Target, a DUF6504 domain-containing protein from Bacillota: MRLVDRPISVAAPGGRPAAFTWRGRTLTVGAVLEVWADTGEWWRGEPEKIFYRLTAAGGLYELYFEPSSAGWHLYKVYD

Starting antibody Fv: VH: EVQLVESGGGLVQPGGSLRLSCAASGFTISDDYMHWVRQAPGKGLEWVASIYAGASVTYYADSVKGRFTISADTSKNTAYLQMNSLRAEDTAVYYCAREKVGSYSGNGMDYWGQGTLVTVSS VL: DIQMTQSPSSLSASVGDRVTITCRASQSFFIVVAWYQQKPGKAPKLLIYSNSLLQSGVPSRFSGSRSGTDFTLTISSLQPEDFATYYCQQTFHALNGPYTFGQGTKVEIK

The two are predicted to dock like this:
């Protein structure tokens, strides 16, 4: 497992990641295994981050979405 | 320069079928989202269907689910809308539009075609 | 499905006025909104994306903002060329959602 935490391009039609681009290569998501939220401003109901653990190209990855910026990051790569 | 050109509109009887085409240039359609949006005469915009061809993911408005099929031929850089079981309420100008994939979601439809008219009438 | 309720349905304003158009989402969480301008006989034009980011080539008098379930398009000083119909659109929902448009707001210049 490697911590990356870098912005990446993500295709998420309907709100679920379907592909992302990492190191110049577009990886198609095989399965979304788990979705969870970090804690956030509970009085507003928005978490700070929404995490996705998923498979792509035979590997395991974690992405997150930040509602405040509408931005995506690659968080972890599992080897 | 990004361009989108719709074609295939016309007059069709209720229950009939039409296939719309959206030829894209200036970008690769499998890299981005492609959308169909329609507008009935004198009415507002209505989203119809979307595709992310990079992963063969499609989405449909409830009003067209089961009757319309969005697809893409990446070798021709063209998106399609197959419309079956057409009804009078499907009469509209149909636009295709592109939405960029990037590090943000919600980039909006930044390029639109000119539209193609579909008239469903007996 | 997410419902986007746009108000007002129409308005009349003078050149130089500040104009505000509101789009209310049935859910506030995980929604990203875009704003479009459409003139008669033309395809829509993207103005604002990701709630508040200005599309390239769009005049800075246009701005977008969010407060809870309310998404707002503001024209700080209305110009004659701003006569058009404006639409909001849900462009993203992080968990689930279609690409729903609001009903539109027609802006007439007096």
């Amino acid at each position: 497992m490697r911590l990356v935490d870098r912005p990446i391009s993500v295709a998420a039609p309907g709100g679920r990641p379907a592909a992302f681009t990492w190191r110049g290569r577009t990886l198609t998501v095989g399965a979304v295994l788990e979705v969870w939220a970090d804690t956030g401003e509970w009085w507003r109901g928005e978490p700070e981050k929404i995490f996705y653990r998923l498979t792509a190209a035979g590997g395991l990855y974690e992405l997150y979405f930040e509602p405040s910026s509408a931005g995506w990051h690659l968080y972890k790569v599992y080897d | 320069e990004v361009q989108l050109v719709e074609s295939g509109g016309g007059l069709v009887q209720p229950g009939g079928s039409l296939r719309l085409s959206c030829a894209a240039s200036g970008f690769t359609i499998s890299d981005d989202y492609m959308h169909w949006v329609r507008q009935a005469p004198g009415k507002g915009l209505e989203w119809v269907a979307s595709i992310y061809a990079g992963a063969s993911v499609t989405y449909y408005a409830d009003s067209v689910k089961g009757r319309f099929t969005i697809s893409a031929d990446t070798s021709k850089n063209t998106a399609y809308l197959q419309m079956n079981s057409l009804r009078a309420e499907d009469t509209a100008v149909y636009y295709c539009a592109r939405e960029k994939v990037g590090s943000y979601s919600g980039n909006g439809m930044d390029y639109w075609g000119q539209g193609t008219l579909v008239t469903v009438s007996s | 499905d997410i419902q986007m309720t746009q108000s007002p349905s129409s308005l009349s304003a003078s050149v130089g006025d500040r104009v505000t158009i509101t789009c209310r989402a049935s859910q506030s969480f995980f929604i990203v909104v875009a704003w479009y301008q459409q003139k008669p006989g033309k395809a829509p034009k993207l103005l604002i994306y990701s709630n508040s980011l200005l599309q390239s080539g769009v005049p800075s008098r246009f701005s977008g903002s969010r407060s809870g379930t309310d998404f707002t398009l503001t024209i700080s000083s209305l110009q004659p060329e701003d006569f058009a119909t404006y639409y909001c659109q849900q462009t993203f929902h992080a968990l689930n959602g279609p690409y729903t448009f609001g009903q539109g707001t027609k802006v007439e210049i007096k």

Binder residues are marked HC (heavy chain) or LC (light chain), and unmarked residues belong to the target. Numbering is sequential along each chain.

At the starting site, HC Tyr33, HC Tyr52 and HC Tyr59 gathered around the target loop containing Pro13. CDR-H3 made backbone hydrogen bonds to Val10 and to the strand residues Ala70 and Trp72, while the light chain covered Ile50 and Phe65. All structures and binding outcomes here came from a prediction model, and none was measured in an assay.

Each round altered the template, meaning the best design up to that point.

## Round 1

For the HC Y33F, LC Y99R variant, predicted binding deteriorated sharply. No reliable pose emerged. HC Tyr33 lost the hydroxyl available to bond with the Ala12 backbone, and LC Arg99 brought charge near Pro13 and Gly14. Either could have contributed, and neither was kept.

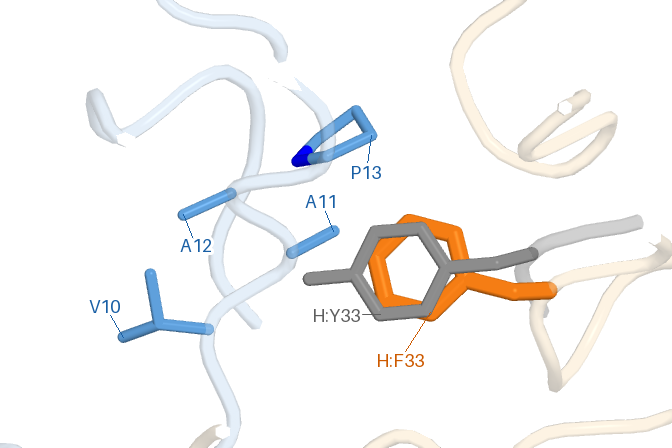
HC Y33F beside Val10 to Pro13, with the old side chain gray, the new one orange and target residues blue. Dashes in these pictures mark polar contacts in a single prediction; a bond that most other predictions lack is treated as absent in the text.

## Round 2

When HC V57A and LC F30W were applied, binding was predicted to go up. LC Trp30 kept the contacts with Pro47 and Ile50 and added Trp42 and Pro67, plausibly through its larger ring. HC Ala57 eased away from Pro13, while LC Gly97 and LC Tyr99 gained hydrogen bonds to the Gly14 backbone. Both replacements entered the template.

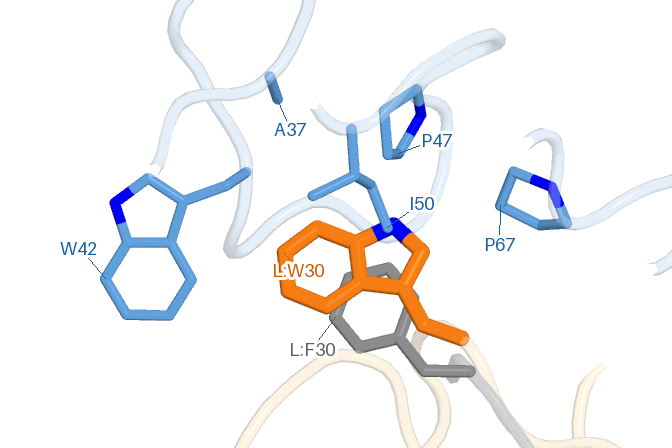
LC F30W among Trp42, Pro47, Ile50 and Pro67.

## Round 3

As far as predicted binding went, HC Y33E, A57V and Y59N together were about neutral. HC Glu33 retained only the Pro13 contact, and HC Asn59 loosened from Gly14. HC Val57 and HC Tyr52 gained packing against Pro13, perhaps compensating. The template stayed unchanged.

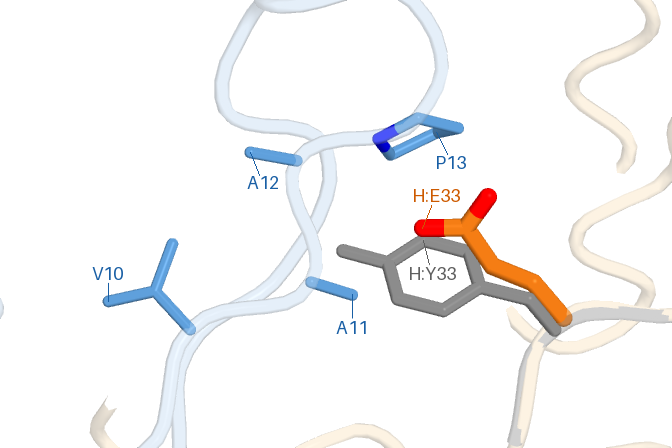
HC Y33E beside Ala11, Ala12 and Pro13.

## Round 4

For the HC S105N, LC F92Y variant, modelled binding deteriorated greatly. The complex became uncertain, and the pair was dropped. HC Ser105 had hydrogen-bonded to Ala70 and Trp72, and LC Phe92 had rested against Gly15, Phe65 and Trp72. Extra bulk or polarity may have fitted poorly around these aromatic rings.

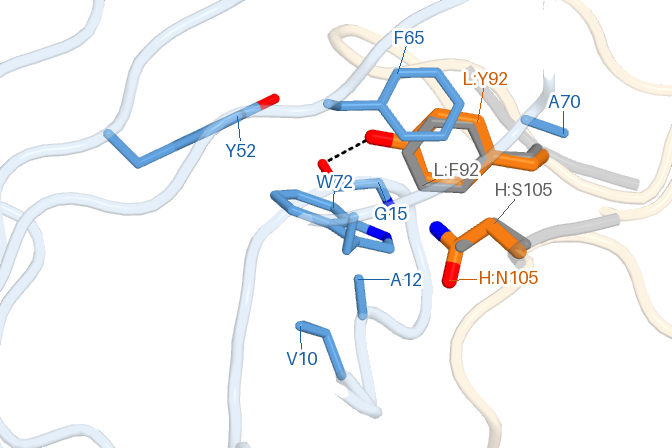
LC F92Y and HC S105N near Phe65, Ala70 and Trp72.

## Round 5

With HC S103L, LC F29D and LC A94V applied, binding was expected to rise. HC Leu103 kept the backbone bond to Trp72 and reached Pro7 and Ile8. LC Val94 traded a hydrogen bond to Tyr52 for packing against Ile50 and Tyr52, while LC Asp29 let go of Gly45. The added nonpolar contact offered a likely explanation, and all three were carried forward.

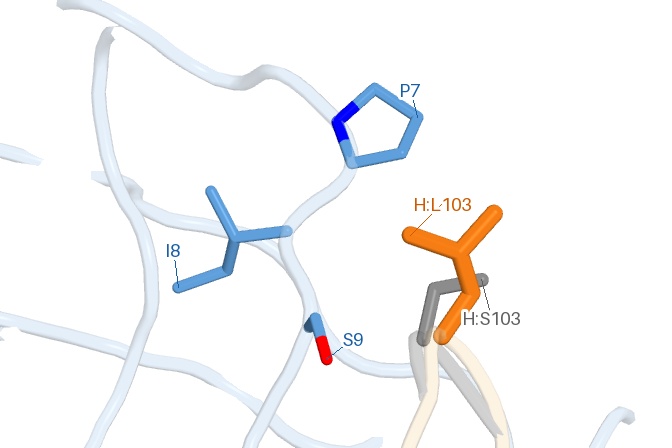
HC S103L beside Pro7, Ile8 and Ser9.

## Round 6

In terms of computed binding, HC G102W with L103I was strongly detrimental. The model found no dependable placement, so the template stood. HC Gly102 had paired with the Val10 backbone, a close approach that tryptophan might obstruct. Branching near the backbone at HC Ile103 could also have interfered.

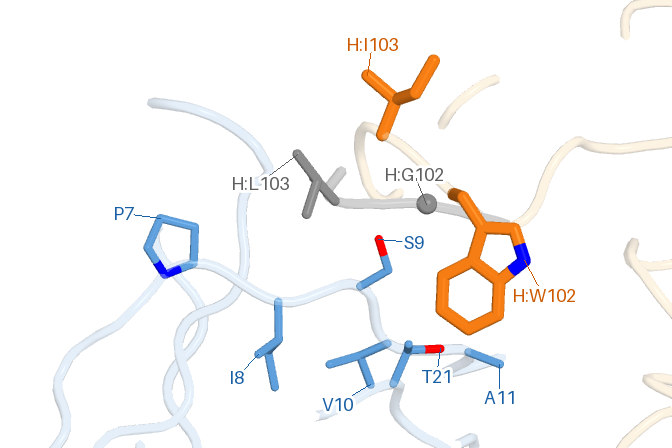
HC G102W and L103I near Pro7 to Ala11 and Thr21.

## Round 7

For the HC Y59V, LC W30Y, LC P98V variant, predicted binding improved. HC Val59 shifted contact from Gly14 to Pro13, a suitable nonpolar partner. LC Tyr30 lost Ala37 but preserved the Glu48 hydrogen bond and the packing against Ile50 and Pro67. LC position 98 had no lasting contact before or after, and CDR-L3 lost some backbone bonds, so the contacts did not clearly explain the gain. This variant became the template.

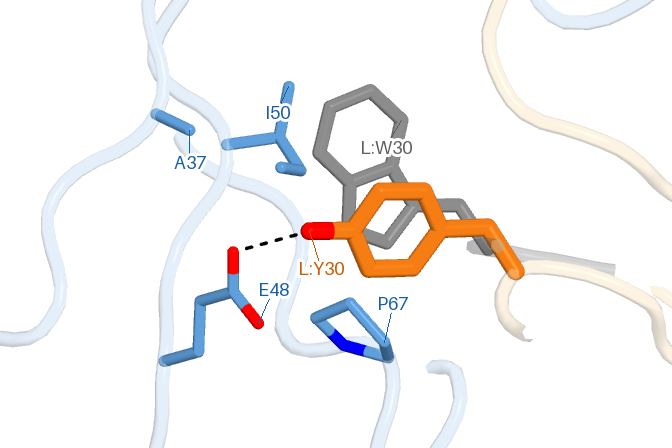
LC W30Y among Ala37, Glu48, Ile50 and Pro67.

## Round 8

When HC Y52D, Y104S and S105W were applied, binding was predicted to fall steeply. No trustworthy pose remained, and the set was discarded. It removed the rings of HC Tyr52, which had covered Ala11, Pro13 and Ala19, and HC Tyr104, which had covered Ala70 and Gly71. HC Trp105 may also have crowded the target strand.

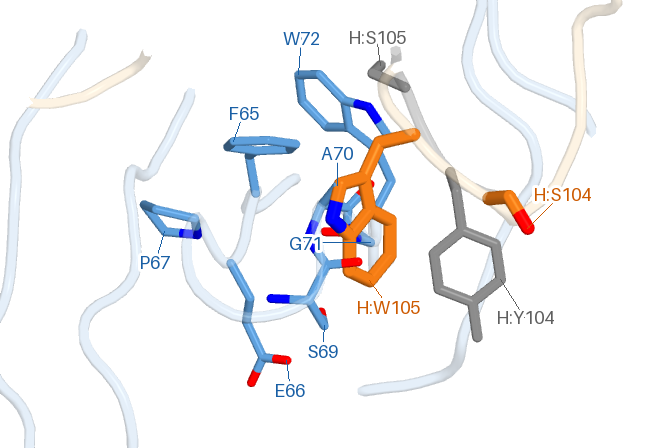
HC S105W and Y104S near Ser69 to Trp72, with the variant laid onto the template's pose.

## Round 9

As for modelled binding, HC L103N, HC S105Y and LC Y30H were highly detrimental together. The binder could not be placed with confidence, and the template was retained. Possible causes included polar asparagine facing Pro7 and Ile8, a large ring beside Trp72, and histidine's shorter reach toward Glu48.

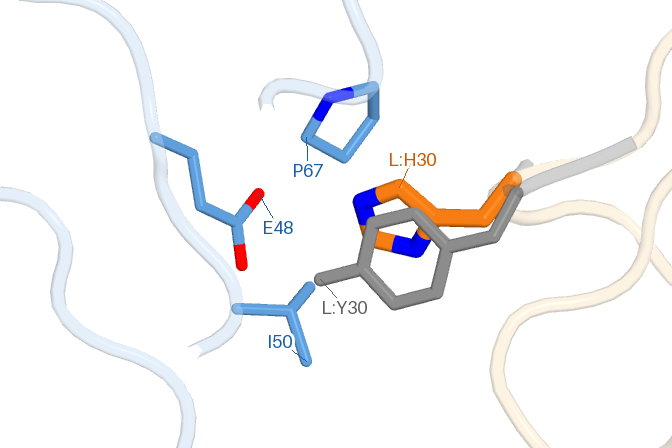
LC Y30H near Glu48, Ile50 and Pro67, with the variant overlaid on the template's pose.

## Round 10

For the HC G102K, LC V94T, LC L95I variant, computed binding worsened severely. Its pose was unresolved, and it was set aside. Lysine may have disrupted the backbone bonds from HC Gly102 to Ser9 and Val10. Threonine put a hydroxyl where LC Val94 had met the nonpolar Ile50 and Phe65, whereas LC Leu95 had only grazed Val35.

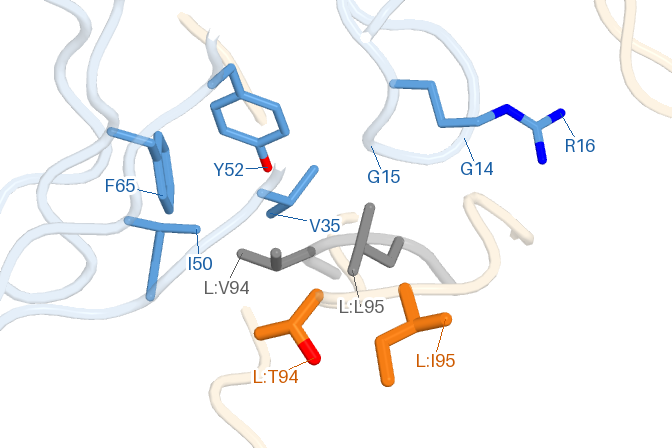
LC V94T and L95I near Val35, Ile50 and Phe65, superimposed on the template's pose.

## Round 11

With HC G102L and LC V94Y applied, binding was expected to drop sharply. Again no credible complex formed, and the template stood. Aromatic, charged and aliphatic replacements of HC Gly102 had now all accompanied this result, suggesting little room beside Val10. None was tested alone, however, and LC Tyr94 could itself have crowded Ile50 and Phe65.

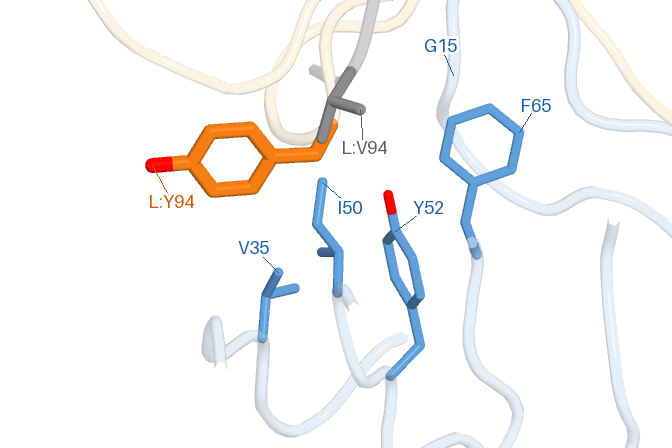
LC V94Y among Ile50, Tyr52 and Phe65.

## Round 12

As far as predicted binding went, HC Y33S with LC L95F and Y99W was detrimental. HC Ser33 gave up the contacts with Ala11 to Pro13. LC Trp99 exchanged the Gly14 hydrogen bond for Pro13 packing, and LC Phe95 only brushed Val35 and Ile50. A looser hold on the loop seemed the likely cost, and nothing was kept.

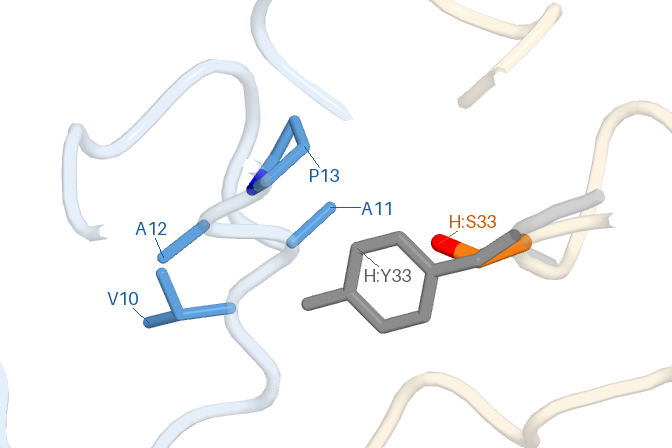
HC Y33S beside Val10 to Pro13.

## Round 13

For the HC Y33W, HC L103Q, LC Y30K variant, modelled binding deteriorated greatly. HC Trp33 lost the Ala12 hydrogen bond, and HC Gln103 lost packing against Ile8 and Ser9. LC Lys30 formed a salt bridge with Glu48 but left Pro67. That charge pair and new backbone bonds elsewhere apparently could not offset the losses, and the template remained.

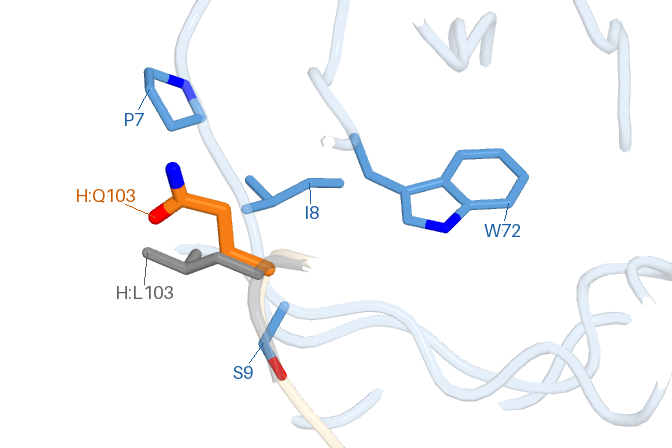
HC L103Q near Pro7, Ile8, Ser9 and Trp72.

## Round 14

When HC A57G and LC G97K were applied, computed binding went down steeply. LC Lys97 lay against Gly14 but lacked the backbone hydrogen bond that glycine had made. HC Ala57 had scarcely met the target, so the lost bond seemed the likelier cause, although added CDR-H2 flexibility was also possible. Both were dropped.

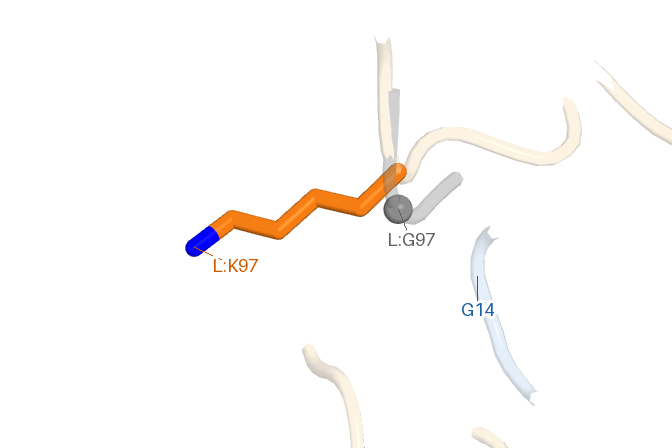
LC G97K beside Gly14.

## Round 15

In terms of predicted binding, HC V59Q with LC G97H and Y99V was unfavorable. Both light-chain positions lost their hydrogen bonds to Gly14. HC Gln59 made its own bond there in place of Pro13 packing, which seemed an inadequate substitute. The template was kept.

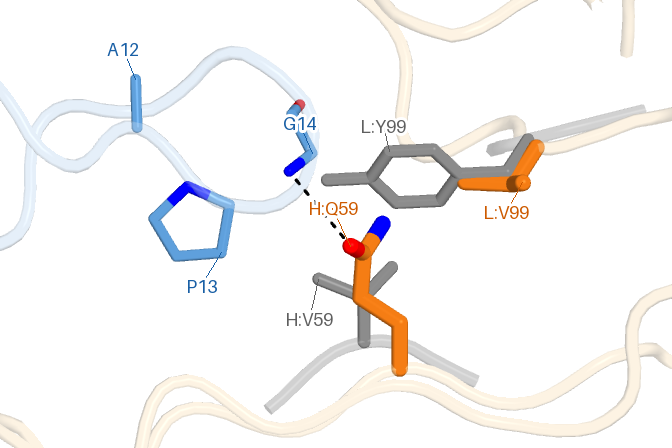
HC V59Q and LC Y99V around Ala12, Pro13 and Gly14.

## Round 16

For the HC L103I, Y104F, S105F variant, expected binding deteriorated sharply. The backbone bonds to Ala70 and Trp72 survived, but HC Ile103 no longer packed against Ser9, nor HC Phe104 against Ala70. HC Phe105 lost serine's bond to Trp72 and reached Ala12 and Phe65, possibly displacing LC Val94, whose Phe65 contact disappeared. The set was discarded.

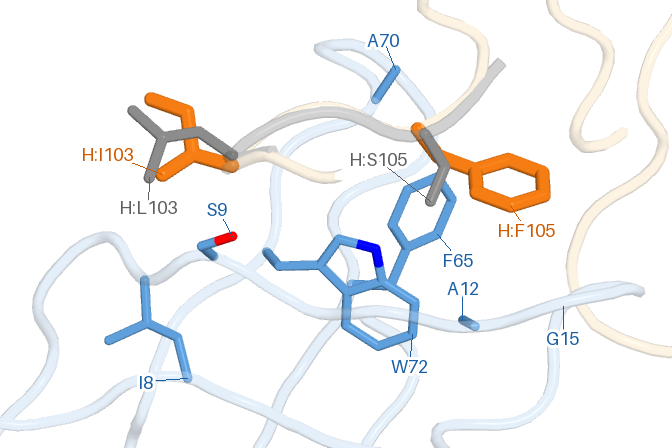
HC L103I and S105F near Ile8, Ala12, Phe65 and Trp72.

## Round 17

With HC Y104W and LC Y30G applied, binding was predicted to go down. HC Trp104 met Ala70 and Gly71 just as tyrosine had. LC Gly30 lost the Glu48 hydrogen bond and the ring's packing, probably the main cost, despite a salt bridge gained between LC Arg66 and Glu46. Neither replacement was adopted.

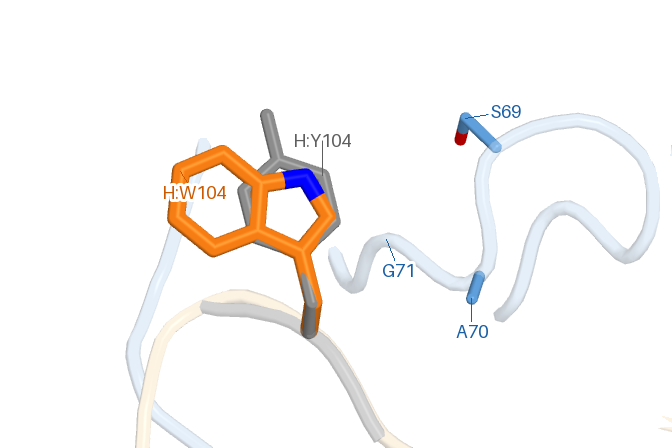
HC Y104W beside Ser69, Ala70 and Gly71.

## The resulting design

The round 7 template was the best overall, with a confidently modelled interface and far better predicted binding than the start. It carried HC V57A, Y59V and S103L, and LC F29D, F30Y, A94V and P98V.

Final sequence: VH: EVQLVESGGGLVQPGGSLRLSCAASGFTISDDYMHWVRQAPGKGLEWVASIYAGASATVYADSVKGRFTISADTSKNTAYLQMNSLRAEDTAVYYCAREKVGLYSGNGMDYWGQGTLVTVSS VL: DIQMTQSPSSLSASVGDRVTITCRASQSDYIVVAWYQQKPGKAPKLLIYSNSLLQSGVPSRFSGSRSGTDFTLTISSLQPEDFATYYCQQTFHVLNGVYTFGQGTKVEIK

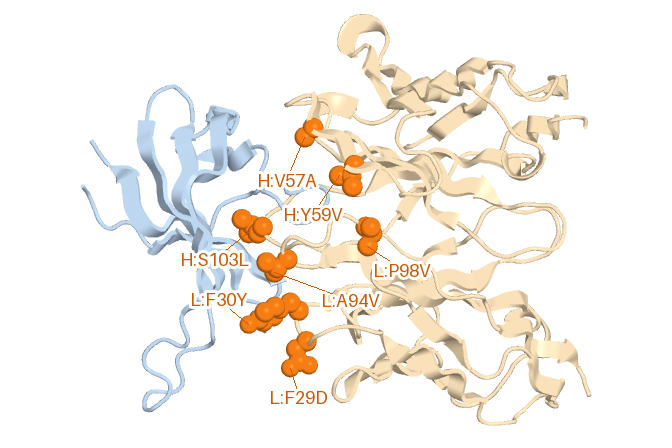
The final complex, with the target pale blue, the binder pale orange and side chains that differ from the start as orange spheres.

## What the predictions favored

Replacements always came in groups, so preferences at single positions remained inferences. In CDR-H3, the predictions favored backbone pairing with Val10, Ala70 and Trp72, supported by the small HC Gly102 and HC Ser105. Between them, nonpolar HC Leu103 covered Pro7 to Ser9, and the HC Tyr104 ring lay over Ala70 and Gly71.

Around Pro13, they favored aromatic HC Tyr33 and HC Tyr52 with compact HC Val59, although glutamate at HC position 33 was tolerated in one combination. LC Gly97 and LC Tyr99 supplied hydrogen bonds to the Gly14 backbone. The nonpolar surface of Ile50, Phe65 and Trp72 suited LC Phe92 and LC Val94, while LC position 30 did best with an aromatic ring able to hydrogen-bond to Glu48.

The predictions disfavored sets that enlarged HC Gly102 or HC Ser105, replaced LC Gly97 or LC Tyr99, made HC Leu103 polar, or removed the ring at LC position 30. New salt bridges did not rescue variants that had lost packing and hydrogen bonds.